The target was a TniQ family protein from Bacillaceae.

Target sequence: MINFLPQIYENELLYSVIARYQRMTGIVSKRALVEDLFGRIIKYYSSLFPQYIQSFVDNLPLGSKITVKELIQNHTMYSFYTAFLSEKKANTVYQHMAYGNKGAKINPKQLIGLGGSKVRFQNI

Starting binder sequence: SIERKISALEQFIDALKNPGRPSQAREFVRALRNGIKEEPPDLSAELVTASEAELLKLAEARLAELKAELARQQQ

Modelled complex:
Amino acid sequence: MINFLPQIYENELLYSVIARYQRMTGIVSKRALVEDLFGRIIKYYSSLFPQYIQSFVDNLPLGSKITVKELIQNHTMYSFYTAFLSEKKANTVYQHMAYGNKGAKINPKQLIGLGGSKVRFQNI
Amino acid sequence: SIERKISALEQFIDALKNPGRPSQAREFVRALRNGIKEEPPDLSAELVTASEAELLKLAEARLAELKAELARQQQ
């Protein structure tokens, strides 16, 4: 459990909060930084679609009011990306970001390219 | 929720119409244009090669679909 997290600003992406935390703590290693913040070792697929966000929230100081849902919806690219997806596919992305790869493999091609040349096609 | 998808698309459309303004939505446009670096490039290349005018048309069509769906859900 970490002792503090910098205030998350309304329009701030999570990668920016992590970068501010890194500067404030002086942690040099990306592995050590992620392990400190998430309470586990993880690999990122992208700064814009982080995974294991439930572990990040579980590692916050007691009394924190930030939720997994708020982080995913307002502090990542989730809402922009999934606006083109069906609810079923959007929920799959949510589960991956919240809980990581729980035995389900989310192929980035499946998230972006299910419609081929058109993003709208993925709603069908 | 569908309302959140509508709000995200409205922000995305606004970012496409106002390219000089910083925003989360503008950062997403930039990520699409540059390719999501951690993705296989063959699918991302299609998204990166879409012009901003093409992206705007796709986003407006999607927004119309979602608004129609919302209206049906509220009957």
């Amino acid at each position: 459990m970490i002792n503090f997290l910098p205030q998350i600003y309304e329009n701030e992406l999570l990668y920016s909060v992590i970068a501010r935390y890194q500067r404030m703590t002086g942690i040099v290693s990306k592995r050590a930084l992620v392990e400190d913040l998430f309470g586990r070792i993880i690999k990122y697929y992208s700064s814009l679609f982080p995974q294991y966000i439930q572990s990040f929230v579980d590692n916050l100081p007691l009394g924190s009011k930030i939720t997994v849902k708020e982080l995913i919806q307002n502090h990542t690219m989730y809402s922009f990306y999934t606006a083109f997806l069906s609810e079923k596919k959007a929920n799959t992305v949510y589960q991956h970001m919240a809980y990581g790869n729980k035995g389900a493999k989310i192929n980035p091609k499946q998230l972006i390219g299910l419609g081929g040349s058109k993003v709208r096609f993925q709603n069908i | 929720s569908i309302e959140r998808k509508i709000s995200a698309l409205e922000q995305f459309i606004d970012a496409l119409k106002n390219p000089g303004r910083p925003s989360q939505a503008r950062e997403f446009v930039r990520a699409l244009r540059n390719g999501i670096k951690e993705e296989p490039p063959d699918l991302s290349a299609e998204l990166v090669t879409a012009s901003e005018a093409e992206l705007l048309k796709l986003a407006e069509a999607r927004l119309a679909e979602l608004k129609a769906e919302l209206a049906r859900q509220q009957q």

All structures and outcomes described here were computed from models of the binding interface, not measured.

## Design 1

Ala8Gly/Gln11Asp/Ala25Arg changed three binder residues that rested against the target's Phe80, with Ala8 also touching Ser79. The combination was predicted to be severely damaging, and no reliable binding arrangement emerged. New charges beside an aromatic ring, crowding by arginine or a helix loosened by glycine could each have contributed. The starting binder remained the template.

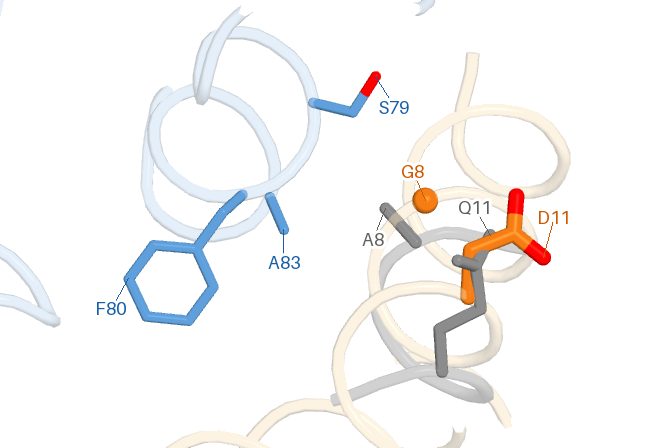
Ala8Gly and Gln11Asp near target Ser79, Phe80 and Ala83, with old side chains in gray, new ones in orange and target residues in blue. Here and below, any dashes link polar atoms that lie close in one sampled model; a bond that most other predictions lack is treated as absent in the text.

## Design 2

Ala8Thr/Glu39Ser/Leu43Pro revisited the helix 1 alanine beside target Ser79 and Phe80, and changed two loop residues with no consistent hold on the target. The model tolerated the set, and the template was unchanged. Thr8 kept the alanine's partners, although the binder repositioned and its Gln11 left Phe80. That movement may have made room for the larger side chain.

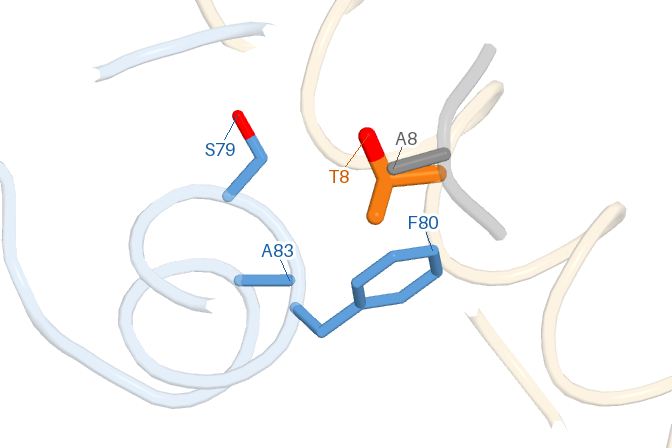
Ala8Thr beside target Ser79, Phe80 and Ala83.

## Design 3

In Leu9Ala/Glu38Pro/Glu46Asp, the binder's Leu9 had lain against target Ala83 and Phe84, its loop residue Glu38 had touched Ser46, and Glu46 had lacked a regular partner. By the model, this design was far less likely to bind, and it was discarded. It could not be placed reliably on the target. Shortening Leu9 plausibly removed useful hydrophobic cover, though the other substitutions may have shared the blame.

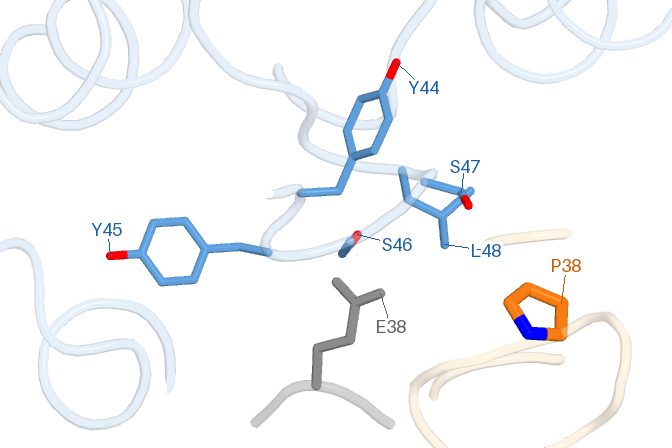
Glu38Pro near target Tyr44, Tyr45, Ser46, Ser47 and Leu48.

## Design 4

Gln24Met/Gly35Asn/Glu39Pro altered two positions in helix 2 and one in the loop. Only Gln24 had engaged the target, hydrogen bonding to the backbone of Asn11 and Asn74 and touching Asn11, Leu13 and Phe80. Predicted affinity was higher, and this became the template.

Met24 gave up the hydrogen bonds but kept the other contacts and reached target His75. With the binder reseated, its Glu27 met Met77 and Asn35 grazed Gly113 and Leu114. A flexible, nonpolar methionine may have suited Leu13 and Phe80 better than an amide did, but it was not tested alone.

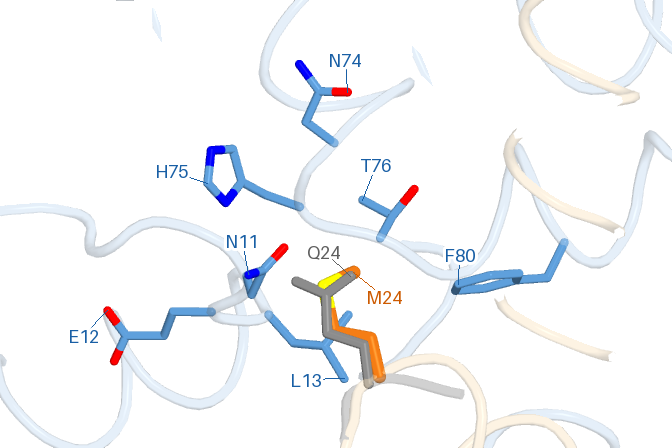
Gln24Met among target Asn11, Leu13, Asn74, His75 and Phe80.

## Design 5

Ala59Gly removed a methyl group from helix 3, where the alanine had only brushed target Phe84. The substitution was predicted to be advantageous and was carried forward. Gly59 stayed in equally faint contact with Phe84. The contacts did not explain the gain, particularly as glycine usually destabilizes a helix.

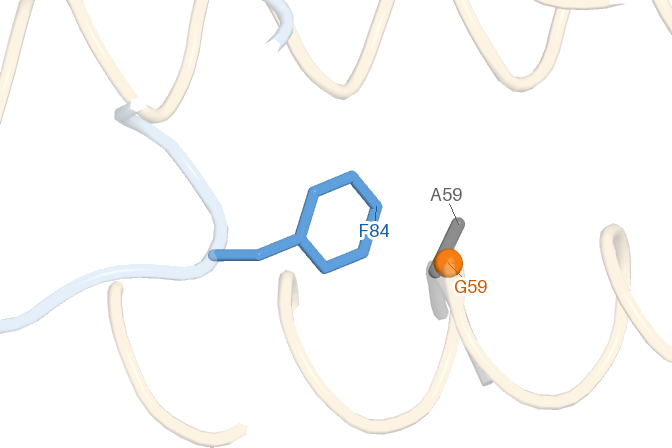
Ala59Gly next to target Phe84.

## Design 6

Arg4Glu/Glu27Arg/Leu43Tyr reversed two charges and enlarged a loop residue. In the template, Arg4 had hydrogen bonded to target Gln73 and Asn74, Glu27 had bonded to Tyr15 and touched Met77, and Leu43 had leaned on Tyr81. Predicted affinity fell, so the template stood.

Glu4 held on to Gln73 but lost Asn74. Arg27 kept the earlier contacts and added Leu13, while Tyr43 bonded to the Tyr81 backbone and spread onto Phe84 and Leu85. The added contacts did not pay off, perhaps because of the lost bond or the altered charges.

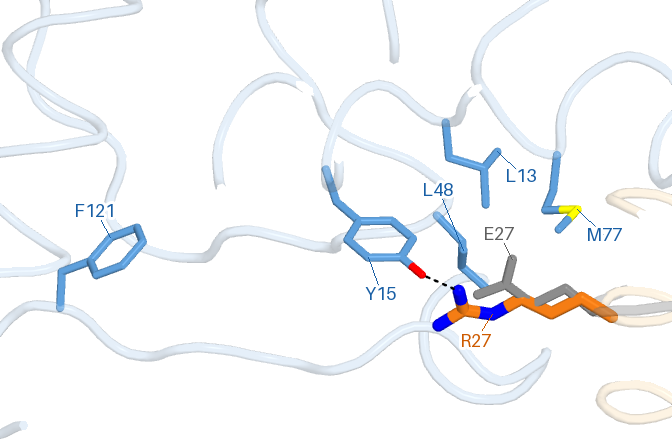
Glu27Arg with target Leu13, Tyr15, Leu48, Met77 and Phe121.

## Design 7

Met24Arg/Leu32Met/Pro41Met replaced three nonpolar binder residues. Met24 had nestled among target Asn11, Leu13, His75 and Phe80, Leu32 had touched Leu114, and Pro41 had touched Gln110. The model judged the design less likely to bind, and it was not kept.

In an altered orientation, Arg24 hydrogen bonded to Ser79 and the backbone of Asn74 and Thr76. The Met41 backbone bonded to Tyr81, but Met32 lost Leu114. The new polar bonds may not have repaid that loss and the cost of placing a charge beside Leu13 and Phe80.

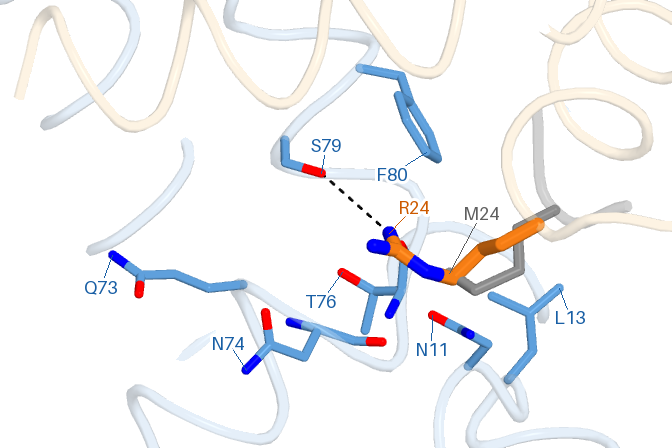
Met24Arg near target Leu13, Asn74, Thr76, Ser79 and Phe80.

## Design 8

Phe12Ile/Ala25Val/Glu27Asn changed the binder's contacts with target Phe84, Phe80 and the Tyr15–Met77 pair, respectively. Predicted affinity dropped sharply, leaving the template in place.

Ile12 touched both phenylalanines, Val25 stayed on Phe80 and the binder's Leu55 reached Phe84, but Asn27 disengaged. As the binder moved, its Ala8 lost Ser79 and its Met24 lost Asn11 and His75. Side chains branched close to the backbone may have fitted poorly against the rings, although no single cause was isolated.

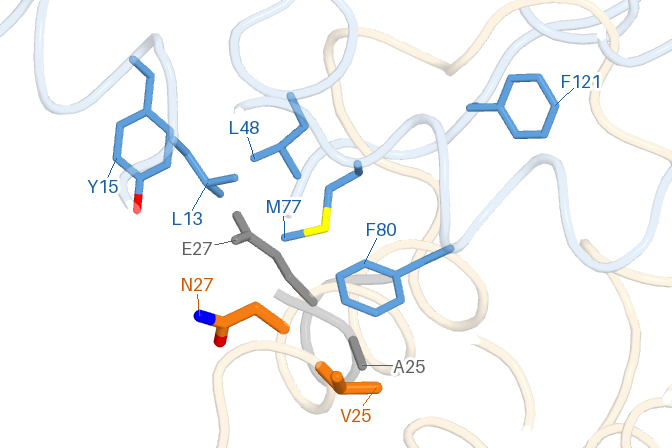
Glu27Asn and Ala25Val with target Leu13, Tyr15, Met77 and Phe80.

## Design 9

Arg4Lys/Leu9Val/Ala31Leu involved the binder residues that had bonded to target Gln73 and Asn74, covered Ala83 and Phe84, and touched Leu114, in that order. The substitutions were predicted to be tolerated, and the template was retained.

Lys4 lay against Gln73 without hydrogen bonding, Val9 only skimmed Ala83, and the binder's Glu27 let go of Tyr15. Leu31 found target Leu48, a hydrophobic pairing that may have offset these losses.

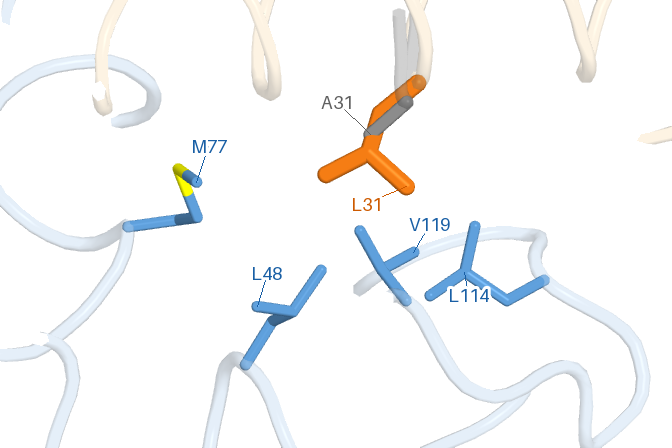
Ala31Leu near target Leu48, Met77, Leu114 and Val119.

## Design 10

Gln11Glu/Phe28His/Arg62Met touched all three binder helices. Gln11 had rested on target Phe80, and Phe28 had sat among Met77, Phe80 and Tyr81. Arg62 had lain along Phe84 while hydrogen bonding to the backbone of Ala83 and Leu85.

The set was predicted to be highly damaging and was dropped. The model found no dependable complex. Glutamate and histidine brought more polarity to a hydrophobic surface, and methionine could not make arginine's hydrogen bonds, so any of them could have been responsible.

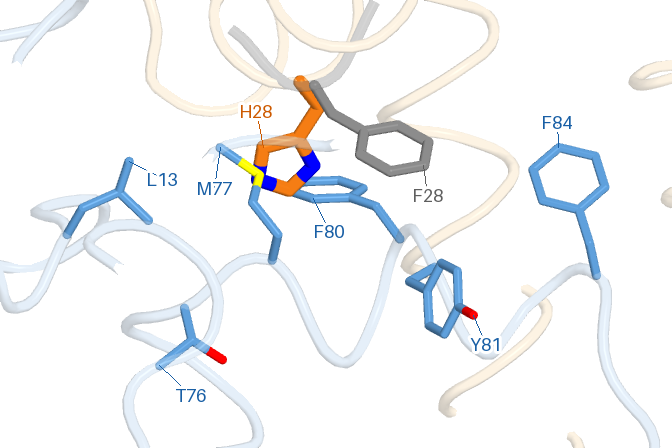
Phe28His among target Leu13, Met77, Phe80, Tyr81 and Phe84.

## Design 11

Arg30Met/Leu43Gly/Val48Met changed a residue each in helix 2, the loop and helix 3. Of these, only Leu43 had a regular target partner, Tyr81. By the model, this design was more likely to bind, and it became the template.

None of the new residues consistently touched the target. The binder settled differently, separating its Met24 from His75, Glu27 from Met77 and Pro41 from Gln110. These contact changes did not account for the gain, which may have come indirectly from the binder's shape or loop flexibility.

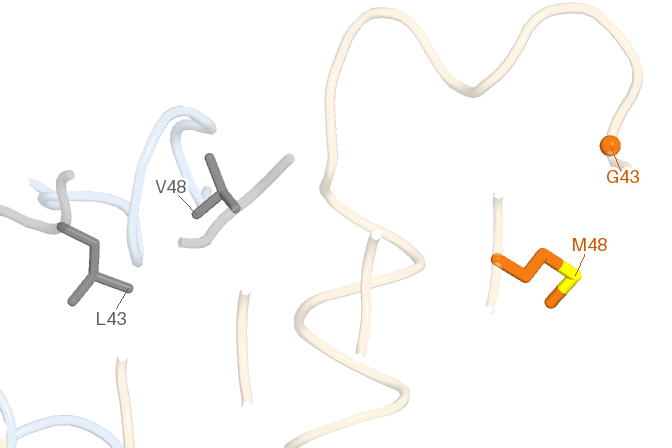
Leu43Gly and Val48Met on the superimposed binders, with no target residue close enough to be drawn.

## Design 12

Leu9Lys put a positive charge in helix 1, where leucine had covered target Ala83 and Phe84. Predicted affinity was much lower, and the leucine was kept. No trustworthy bound structure was obtained. Since valine had been tolerated here alongside other substitutions, burying a charge against this nonpolar patch was a likelier problem than losing leucine's exact shape.

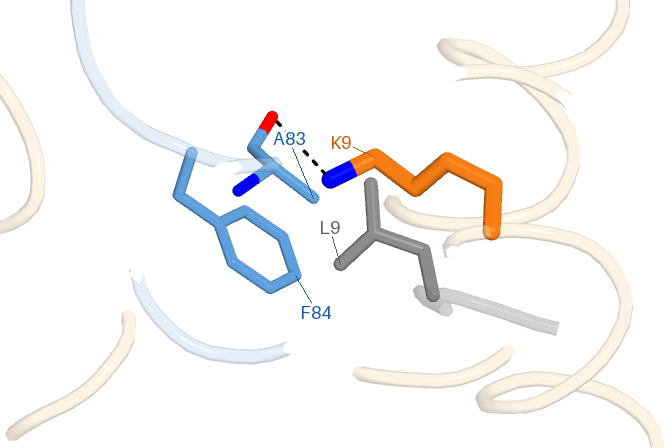
Leu9Lys facing target Ala83 and Phe84.

## Design 13

Phe28Leu exchanged the helix 2 ring that had contacted target Met77, Phe80 and Tyr81 for a smaller aliphatic group. This was predicted to be very damaging, and the template did not change.

Leu28 touched Leu13 and Met77 but neither aromatic residue. The binder also slid, breaking the bond from its Arg4 to Asn74 and parting its Leu32 from Leu114. Hydrophobicity alone seemed insufficient, and the site probably needed a broad nonpolar ring.

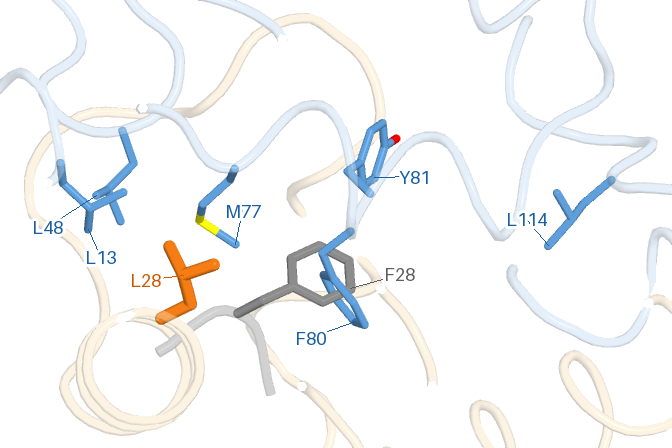
Phe28Leu with target Leu13, Met77, Phe80, Tyr81 and Leu114.

## Design 14

Arg62Asp replaced the helix 3 arginine that had lain along target Phe84 and bonded to the backbone of Ala83 and Leu85. The model made binding far less likely, so the substitution was rejected. The complex had no well-supported arrangement. Arginine can reach and donate hydrogen bonds to backbone carbonyls, whereas a short, negative aspartate would probably be repelled by them. The methionine in design 10 had also lacked a side-chain donor.

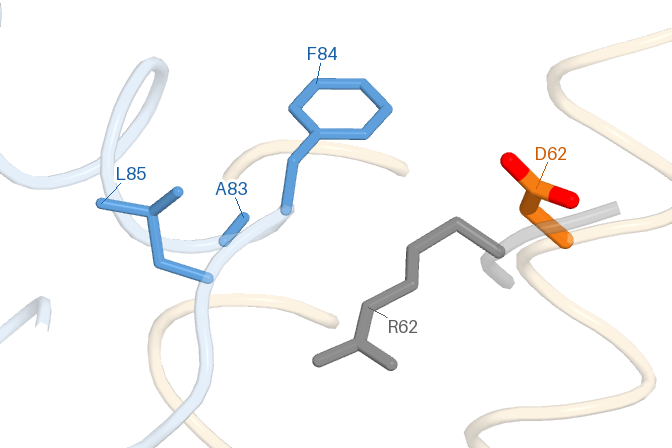
Arg62Asp near target Ala83, Phe84 and Leu85.

## Design 15

Phe28Glu placed an acid at the binder position enclosed by target Met77, Phe80 and Tyr81. Predicted affinity fell steeply, and phenylalanine stayed. The model could not settle on a way to bind. Glutamate presumably both removed the aromatic packing and pushed a charge into a hydrophobic site, consistent with the poor results of the histidine and leucine designs.

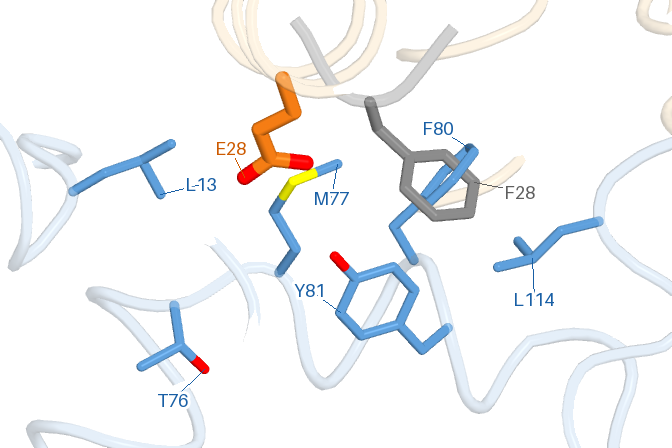
Phe28Glu among target Leu13, Thr76, Met77, Phe80 and Tyr81.

## Design 16

Arg4Thr/Lys5Arg/Asn35Gln changed two basic residues early in helix 1 and a disengaged asparagine in helix 2. Arg4 had bonded to target Gln73 and Asn74. Lys5 had touched Ala83, bonded to the Leu85 backbone and formed a salt bridge with Glu87. The combination was predicted to be damaging and was not adopted.

The binder changed position, with neither Thr4 nor Gln35 holding the target. Arg5 kept Ala83 and Leu85 and bonded to the Thr82 backbone, but lost the salt bridge. That loss and threonine's short reach were both plausible causes.

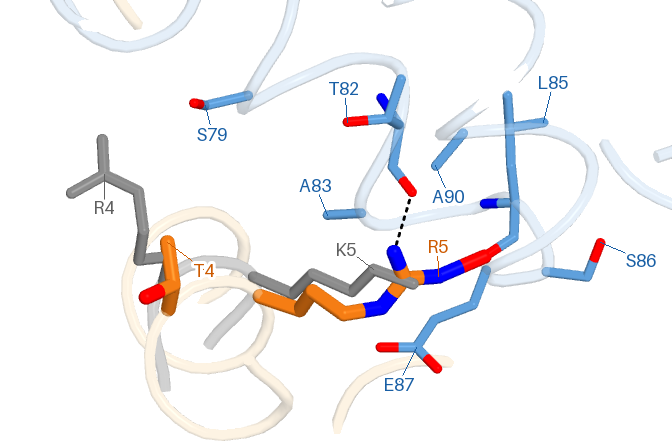
Lys5Arg and Arg4Thr with target Ser79, Thr82, Ala83, Leu85 and Glu87.

## Design 17

Ala8Val enlarged the small helix 1 residue lying against target Ser79 and Phe80. The design was less likely to bind, by the model, and was set aside.

Val8 kept both partners, but the binder was displaced. Its Arg4 left Gln73 and its Gln11 left Phe80, while its Leu47 reached Phe84. The extra bulk may have levered helix 1 out of place. Similarly sized threonine had been tolerated in design 2, so its hydroxyl, the accompanying substitutions or the different template may have mattered too.

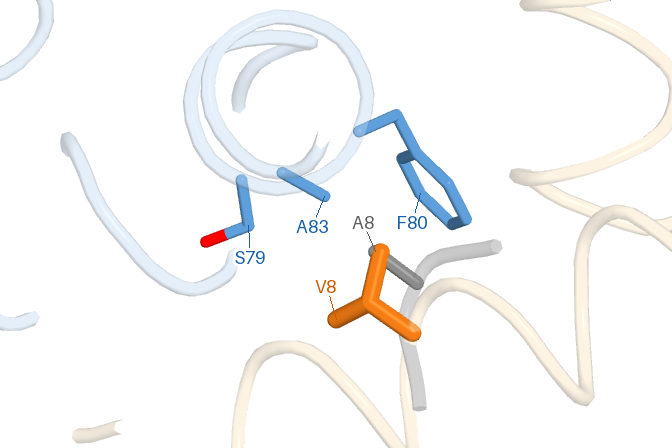
Ala8Val beside target Ser79, Phe80 and Ala83.

## What the predictions favored

Design 11 was the best overall, with much higher predicted affinity than the starting binder and a confidently modelled interface. It carried Gln24Met/Arg30Met/Gly35Asn/Glu39Pro/Leu43Gly/Val48Met/Ala59Gly.

Final binder sequence: SIERKISALEQFIDALKNPGRPSMAREFVMALRNNIKEPPPDGSAELMTASEAELLKLGEARLAELKAELARQQQ

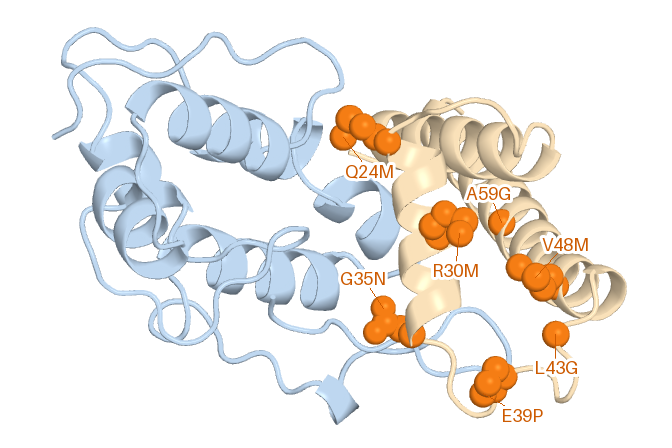
The whole final complex, with the target in pale blue, the binder in pale orange and side chains that differ from the start as orange spheres.

The predictions favored a binder that covered the target's hydrophobic helical face of Met77, Phe80, Tyr81, Ala83 and Phe84. Single substitutions gave the clearest support for phenylalanine at binder position 28, a nonpolar residue such as leucine at 9, arginine at 62 to reach the Ala83 and Leu85 backbone, and alanine over valine at 8. Glycine was preferred to alanine at 59, for no evident reason.

Evidence from combined substitutions was less direct. It favored methionine at binder position 24 beside target Leu13 and Phe80, and keeping Gln11, Phe12 and Ala25 against the target's phenylalanines. Around the edge, it supported a long basic residue at 4 near Gln73 and lysine at 5 for Glu87. The contacts of binder Glu27 with Tyr15 and Leu32 with Leu114 completed the interface, though the former could be lost in a tolerated design.

The predictions argued most strongly against charges at binder positions 9 and 28, removing the ring at 28, and an acid at 62. Extra hydrogen bonds did not reliably raise predicted affinity, and preserving the close nonpolar fit around target Phe80 and Phe84 appeared to matter more.